# Binder mutations at the surface of a PUA-like domain

An arginine in a loop near the target's C terminus stood out at this site, with acidic and aromatic side chains of the starting binder gathered around it. The target was the rRNA small subunit methyltransferase F RNA-binding PUA-like domain-containing protein of a Candidatus Woesearchaeota archaeon, and the binder was a 79-residue minibinder. All structures and outcomes were model predictions, which experiments might not reproduce.

Target sequence: MLTIMRNKEIKKILSEIKDQFDCGIKGEHLFLISKNDKVYIANPELQEINTENLKINNTGSYFGKIERAGFRLSIEGSEILDNPKKNILELTDEEFQAYMAGENLMLDEKQENAYKIIKYKKHFIGCGRVSNNVLLNYIPKARRAKENN

Starting binder: MSFAEELIELIFEYSSSDEIKEALEAFRNGSGPSSPEMKKIAKKIRKKFGKEFPDIDEDDFIEYLMLALIYLEDKLEKQ

Computed backbone of the complex, before any changes:
Amino acid sequence: MLTIMRNKEIKKILSEIKDQFDCGIKGEHLFLISKNDKVYIANPELQEINTENLKINNTGSYFGKIERAGFRLSIEGSEILDNPKKNILELTDEEFQAYMAGENLMLDEKQENAYKIIKYKKHFIGCGRVSNNVLLNYIPKARRAKENN
Amino acid sequence: MSFAEELIELIFEYSSSDEIKEALEAFRNGSGPSSPEMKKIAKKIRKKFGKEFPDIDEDDFIEYLMLALIYLEDKLEKQ
Repeated sequence: MLTIMRNKEIKKILSEIKDQFDCGIKGEHLFLISKNDKVYIANPELQEINTENLKINNTGSYFGKIERAGFRLSIEGSEILDNPKKNILELTDEEFQAYMAGENLMLDEKQENAYKIIKYKKHFIGCGRVSNNVLLNYIPKARRAKENN
Repeated sequence: MSFAEELIELIFEYSSSDEIKEALEAFRNGSGPSSPEMKKIAKKIRKKFGKEFPDIDEDDFIEYLMLALIYLEDKLEKQ
């Protein structure tokens, strides 16, 4: 169940995006939040239809999650950034293979602890946190019970 | 085998070659996880996926499905 976000909360998220990436986001959106601190964006026209403090289910696109270290954008959230100017990591072929295998990536250059937009070629593949020069990987390792072959 | 490869196995098990091709084309054309092509594939594997990976929620499932398609596209280009 999603509720409409208050303007103060929205401004905080947009300020964090500005600080992290030196940009805003494209377009106008209705912002919704779940009890799990997940944020969704939807067509602004939905606000006109739904005036109560309301049960908006299965509406909107997943935009990102509020975490202790900051706001972690979803893949789609990363795509609507308006010309991000910093904290973008472009992976090599070798890094992409390692990342998709579930490995954390050791970075060659010193990086501050921050969220990074991760790209491979033209694809946005997520938003990851750098801690102590390691890009942390949120892709699960294999969990299926068929390794005994 | 990586998580992405496990997802690719599920995709091939429950989707036709034409459906996979359509999803990849839609993805290349900028369609997001809400595209009809992506939803078709997701619907076909969701029940099995939930049994295999019970701790992964819907939003994460859809994103990992997008990543699996990117990974599949990359492997096909390298053949």

That arginine was the target's R144. Nearby, the binder's fourth helix lay across a largely hydrophobic surface formed by target I75, F96, M100, I125 and I139, with target lysines K38 and K121 near its two ends. Each trial mutated the working design, the best binder so far, and was compared with it.

## Trial 1: E6→S/F27→W

The pair E6→S/F27→W was predicted to diminish binding. In the binder's first helix, E6 had rested against target A142 and R144 and made a backbone hydrogen bond with the latter, whereas the short serine kept no stable contact. In the second helix, W27 hydrogen-bonded to target E79, giving up the phenylalanine's packing against target H123. Binder E9 also lost its salt bridge to R144. A looser hold on that loop may have mattered, but the two mutations could not be separated.

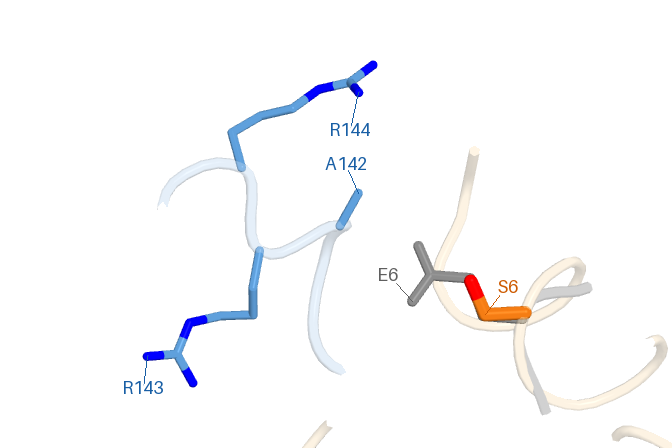
E6→S beside target A142, R143 and R144, with the old side chain in gray, the new one in orange and target residues in blue. Dashes in these pictures mark polar contacts in a single prediction; a bond that most other predictions lack is treated as absent in the text.

## Trial 2: E6→D/I70→D

Predicted affinity fell sharply with E6→D/I70→D. The model could not place this binder reliably, so no new contacts could be assigned. Aspartate shortened the reach of position 6 and, in the fourth helix, replaced an isoleucine that had lain against target F96 and H123. A charge beside that aromatic surface would be costly to desolvate, although neither mutation was tested alone.

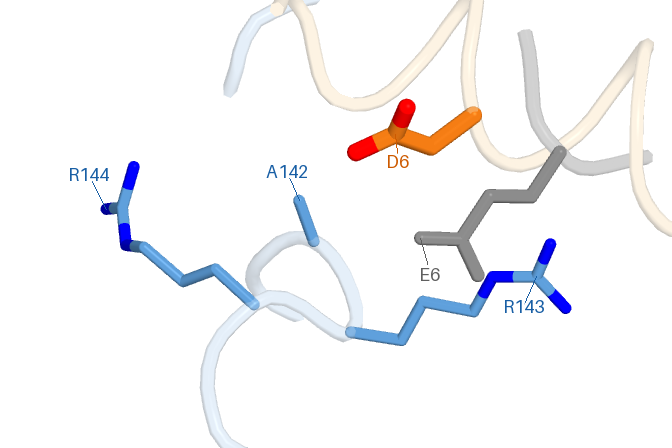
E6→D with target A142, R143 and R144.

## Trial 3: D60→Q/E77→K

With D60→Q/E77→K, the ranking was essentially unchanged, and the starting binder remained the working design. D60 had only grazed target K38, while E77, at the far end of the fourth helix, had formed a salt bridge with target K121. Neither replacement held a contact. Tolerance of a charge reversal suggested that this peripheral ion pair contributed little.

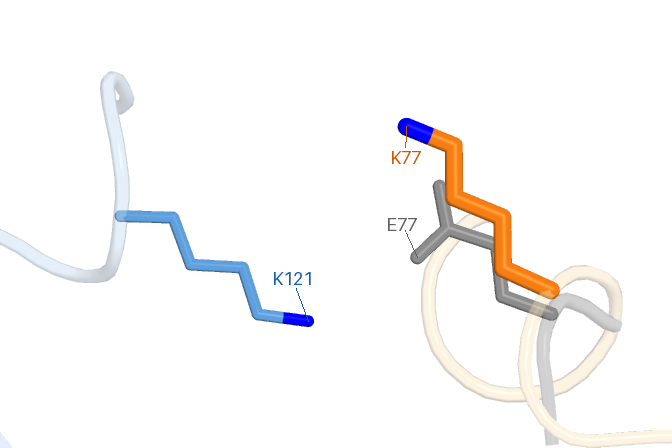
E77→K near target K121.

## Trial 4: E52→Q/E73→Q

E52→Q/E73→Q left predicted affinity about where it was and was not retained. In the binder's third helix, E52 had packed and paired with target R144, and the neutral glutamine did neither. In the fourth, Q73 merely brushed target H123, to which the glutamate had hydrogen-bonded. Both interactions appeared dispensable, perhaps because water competes well for exposed polar groups.

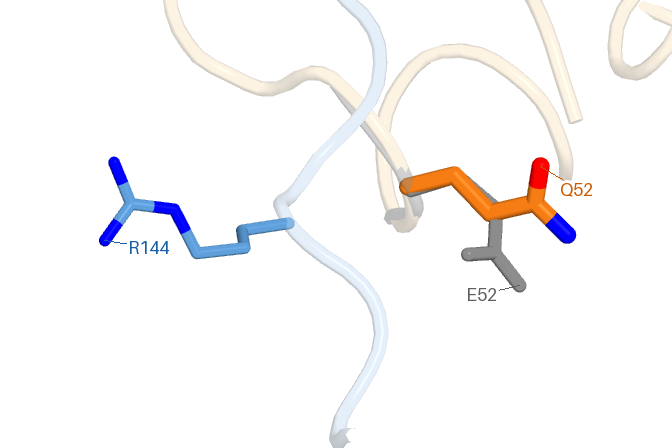
E52→Q near target R144.

## Trial 5: A4→R/E63→V

The A4→R/E63→V variant ranked far lower, and its placement on the target was uncertain. Binder A4 had sat just within reach of target M100, where arginine introduced bulk and charge. E63, in the fourth helix, had fitted against target Y62, S74 and I75 and hydrogen-bonded to the I75 backbone. Valine cannot make that side-chain bond and suits helices less well, but either mutation could have been responsible.

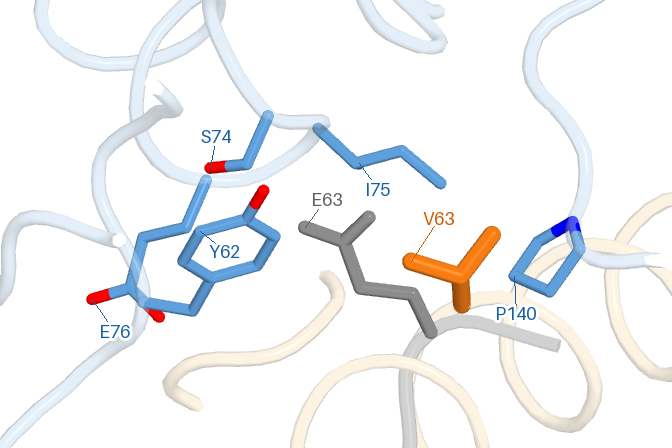
E63→V with target Y62, S74, I75, E76 and P140.

## Trial 6: E63→Q

On its own, E63→Q was equivalent by the score, so the working design stayed the same. Glutamine reproduced both the packing against target Y62, S74 and I75 and the hydrogen bond to the I75 backbone. The position therefore seemed not to need a negative charge, provided that length and hydrogen-bonding ability were preserved.

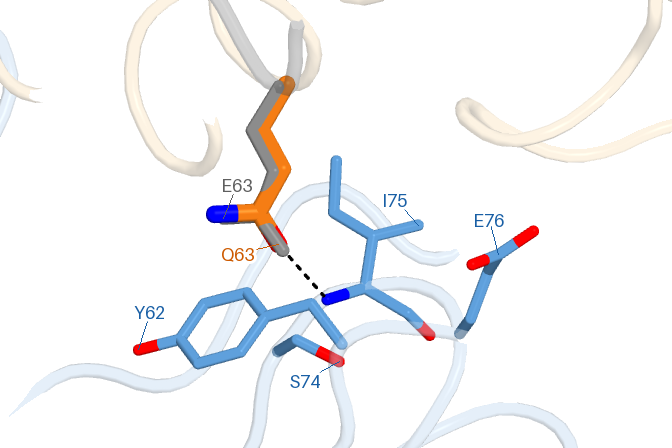
E63→Q with target Y62, S74, I75 and E76.

## Trial 7: S34→G/E63→L

S34→G/E63→L was predicted to diminish binding greatly. S34, in a binder loop, had made only glancing contact with the target, as did the more flexible glycine. L63 still packed against target I75 but lost Y62, S74 and the backbone hydrogen bond, and binder L67 also came away from I75. Together with the valine and glutamine variants, this suggested that position 63 needed a polar tip, though the glycine's share remained unknown.

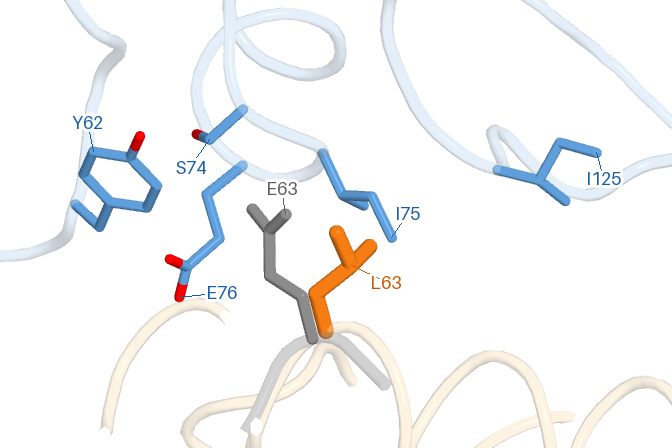
E63→L with target Y62, S74, I75, E76 and I125.

## Trial 8: F53→N

Predicted affinity rose with F53→N, which was carried into the working design. In the loop after the binder's third helix, phenylalanine had leaned on target R144, whereas asparagine hydrogen-bonded to the neighboring R143. Binder E6 also gained packing against R143 and a hydrogen bond to the R144 backbone. A small polar residue may have let this basic loop settle better against the binder, offsetting some lost packing by binder F27 and E52.

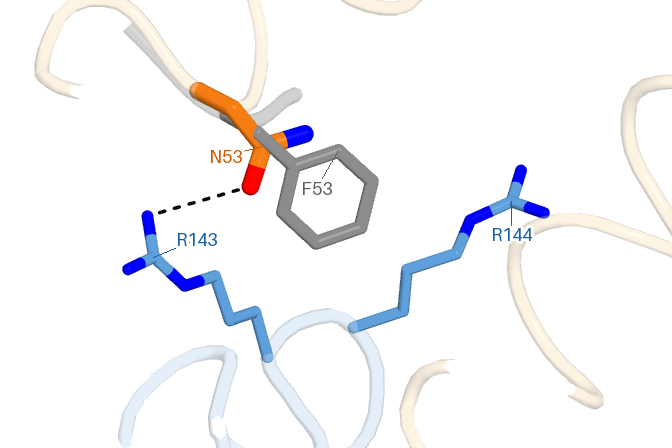
F53→N with target R143 and R144.

## Trial 9: E6→M

E6→M ranked level with the working design and was not adopted. The glutamate had packed along target A142, R143 and R144 and hydrogen-bonded to the backbone of both arginines, while methionine only skimmed A142. The contacts did not explain why so much could be lost without penalty. The result cautioned against blaming position 6 alone for the outcomes of trials 1 and 2.

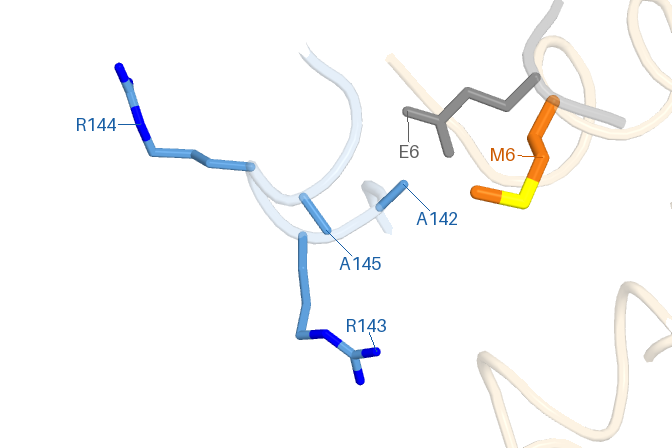
E6→M with target A142, R143, R144 and A145.

## Trial 10: I56→S

The single mutation I56→S was inferior by the score. Isoleucine, in the loop leading to the binder's fourth helix, had packed against target R143, and serine made no lasting contact. Salt bridges from binder D55 to target R143 and from binder D60 to target K38 disappeared too. The hydrophobic side chain probably supported the arginine's aliphatic stem and helped to position the acidic residues nearby.

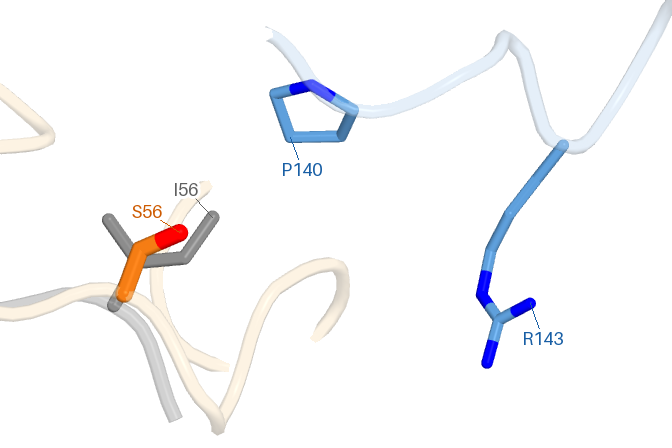
I56→S with target P140 and R143.

## Trial 11: E77→D

Predicted binding was essentially unaffected by E77→D, which was not kept. In this working design, E77 lay at the edge of contact with target K121, and the shorter aspartate fell out of reach. As with the lysine in trial 3, this end of the binder's helix appeared permissive.

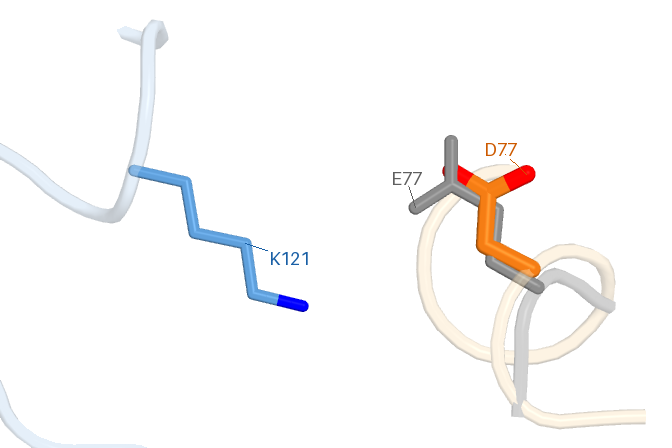
E77→D near target K121.

## Trial 12: E63→Q/M66→K

The combination E63→Q/M66→K ranked lower. Q63 kept the hydrogen bond to the target I75 backbone but lost S74. One helical turn along, K66 packed against I75, which methionine had only grazed, and formed a salt bridge with target E79. The binder's N terminus gained hydrogen bonds, while its E6 lost those to the target R143 and R144 backbone. Since E63→Q had been neutral earlier, the lysine was the likelier cause, perhaps because it brought a charge beside hydrophobic I75.

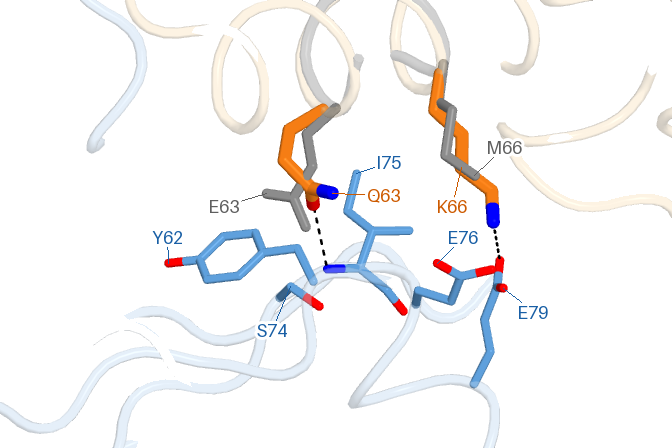
E63→Q/M66→K with target Y62, S74, I75, E76 and E79.

## Trial 13: R28→D/E63→Q

R28→D/E63→Q was predicted to boost binding, and both mutations joined N53 in the working design. In the binder's second helix, R28 had approached the like-charged target K122, and aspartate turned that encounter into a salt bridge. Q63 preserved the glutamate's contacts, and binder I70 gained packing against target I125. The charge reversal was the more plausible source of the gain, but it was not tested alone.

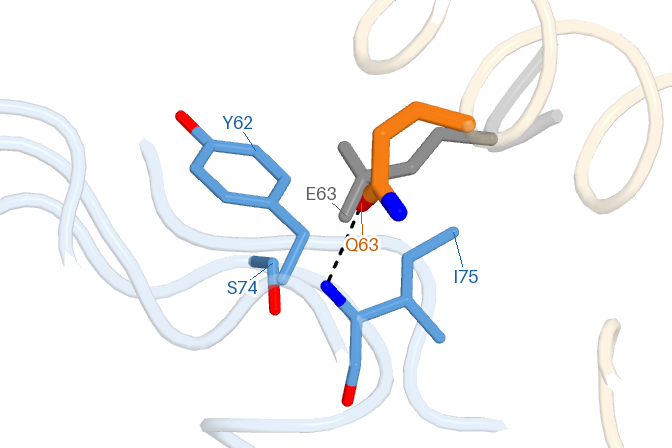
E63→Q with target Y62, S74 and I75.

## Trial 14: M1→Q

Predicted affinity fell with M1→Q. At the binder's N terminus, methionine and glutamine alike made only marginal contact with target A142, so the local contacts offered no explanation. Further along, binder F3 lost its packing against target R143, and binder E6 lost its hydrogen bonds to the backbone of R143 and R144, hinting at an indirect effect on the first helix.

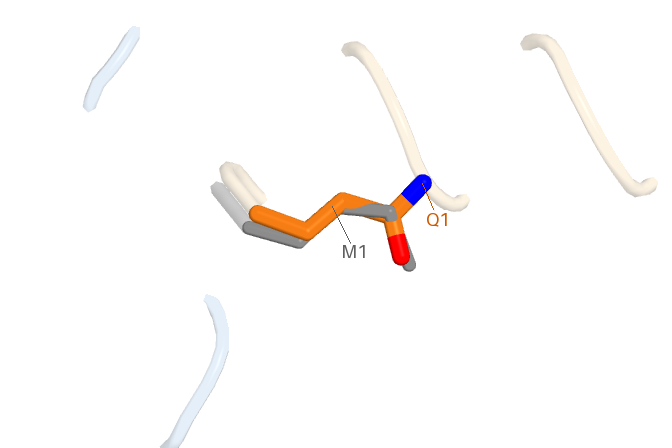
M1→Q, with no target residue close enough to be drawn.

## Trial 15: M1→Q/E5→Q

The double mutant M1→Q/E5→Q was markedly inferior by the score. Q1 made a backbone-to-backbone hydrogen bond with target A142, and Q5 packed against target M100 and A101, where E5 had held no contact. Meanwhile, binder F3 and E6 lost contacts with target A142 or R143. The drop exceeded that of M1→Q alone, suggesting that Q5 added to the cost, possibly by shifting the first helix away from the basic loop.

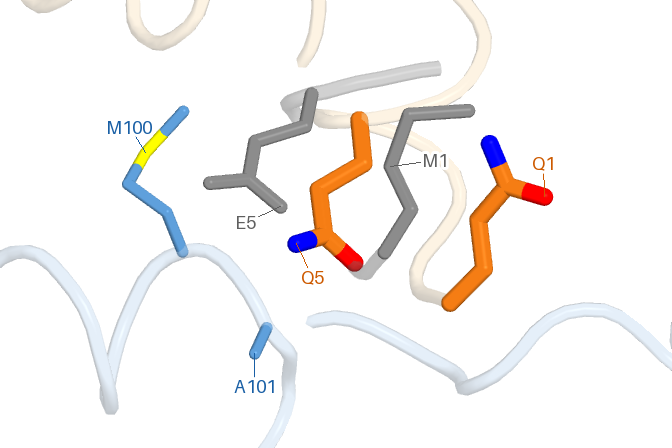
M1→Q/E5→Q with target M100 and A101, the old binder laid onto the new pose.

## Trial 16: Y71→M

Y71→M was predicted to diminish binding. From the binder's fourth helix, tyrosine had packed against target F96 and M100 and hydrogen-bonded to target Q97. Methionine retained only M100, and binder F3 lost its packing against target I139 and R143. This spot appeared to reward an aromatic ring with a polar tip over a flexible hydrophobic chain.

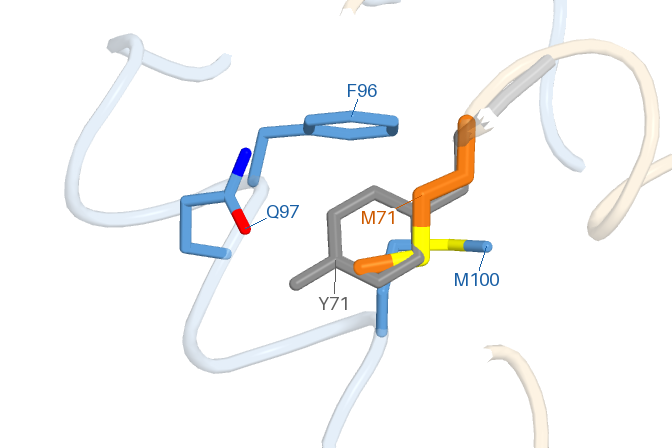
Y71→M with target F96, Q97 and M100.

## The final design and what the predictions favored

The best design, from trial 13, carried R28→D/F53→N/E63→Q. It ranked far higher than the starting binder, and its interface was modelled with confidence.

Final binder: MSFAEELIELIFEYSSSDEIKEALEAFDNGSGPSSPEMKKIAKKIRKKFGKENPDIDEDDFIQYLMLALIYLEDKLEKQ

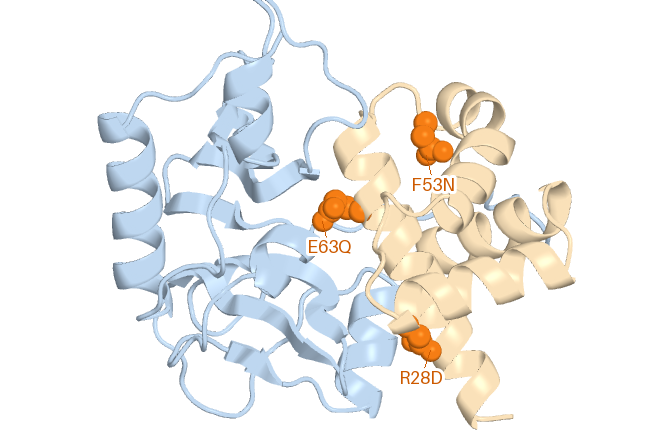
The whole final complex, with the target in pale blue, the binder in pale orange and side chains that differ from the start as orange spheres.

The predictions favored a fourth helix that covered the target's nonpolar surface, with binder L67 and I70 against target I75, F96, I125 and I139, and a tyrosine at binder position 71 reaching target F96, Q97 and M100. At binder position 63, they favored glutamate or glutamine, able to hydrogen-bond to the target I75 backbone. Binder F3, D59, Y64 and D74 also held extensive contacts but were never varied.

Around this core, the predictions favored asparagine at binder position 53 and isoleucine over serine at 56, both near target R143, and probably an acid at 28 facing target K122. Binder positions 52, 60, 73 and 77 tolerated the substitutions tried, and position 6 accepted methionine.

The changes to avoid, by these predictions, were methionine at binder position 71, serine at 56 and glutamine at 1, especially with glutamine at 5. Paired mutations also argued, less directly, against aliphatic residues at 63, aspartate at 70 and lysine at 66.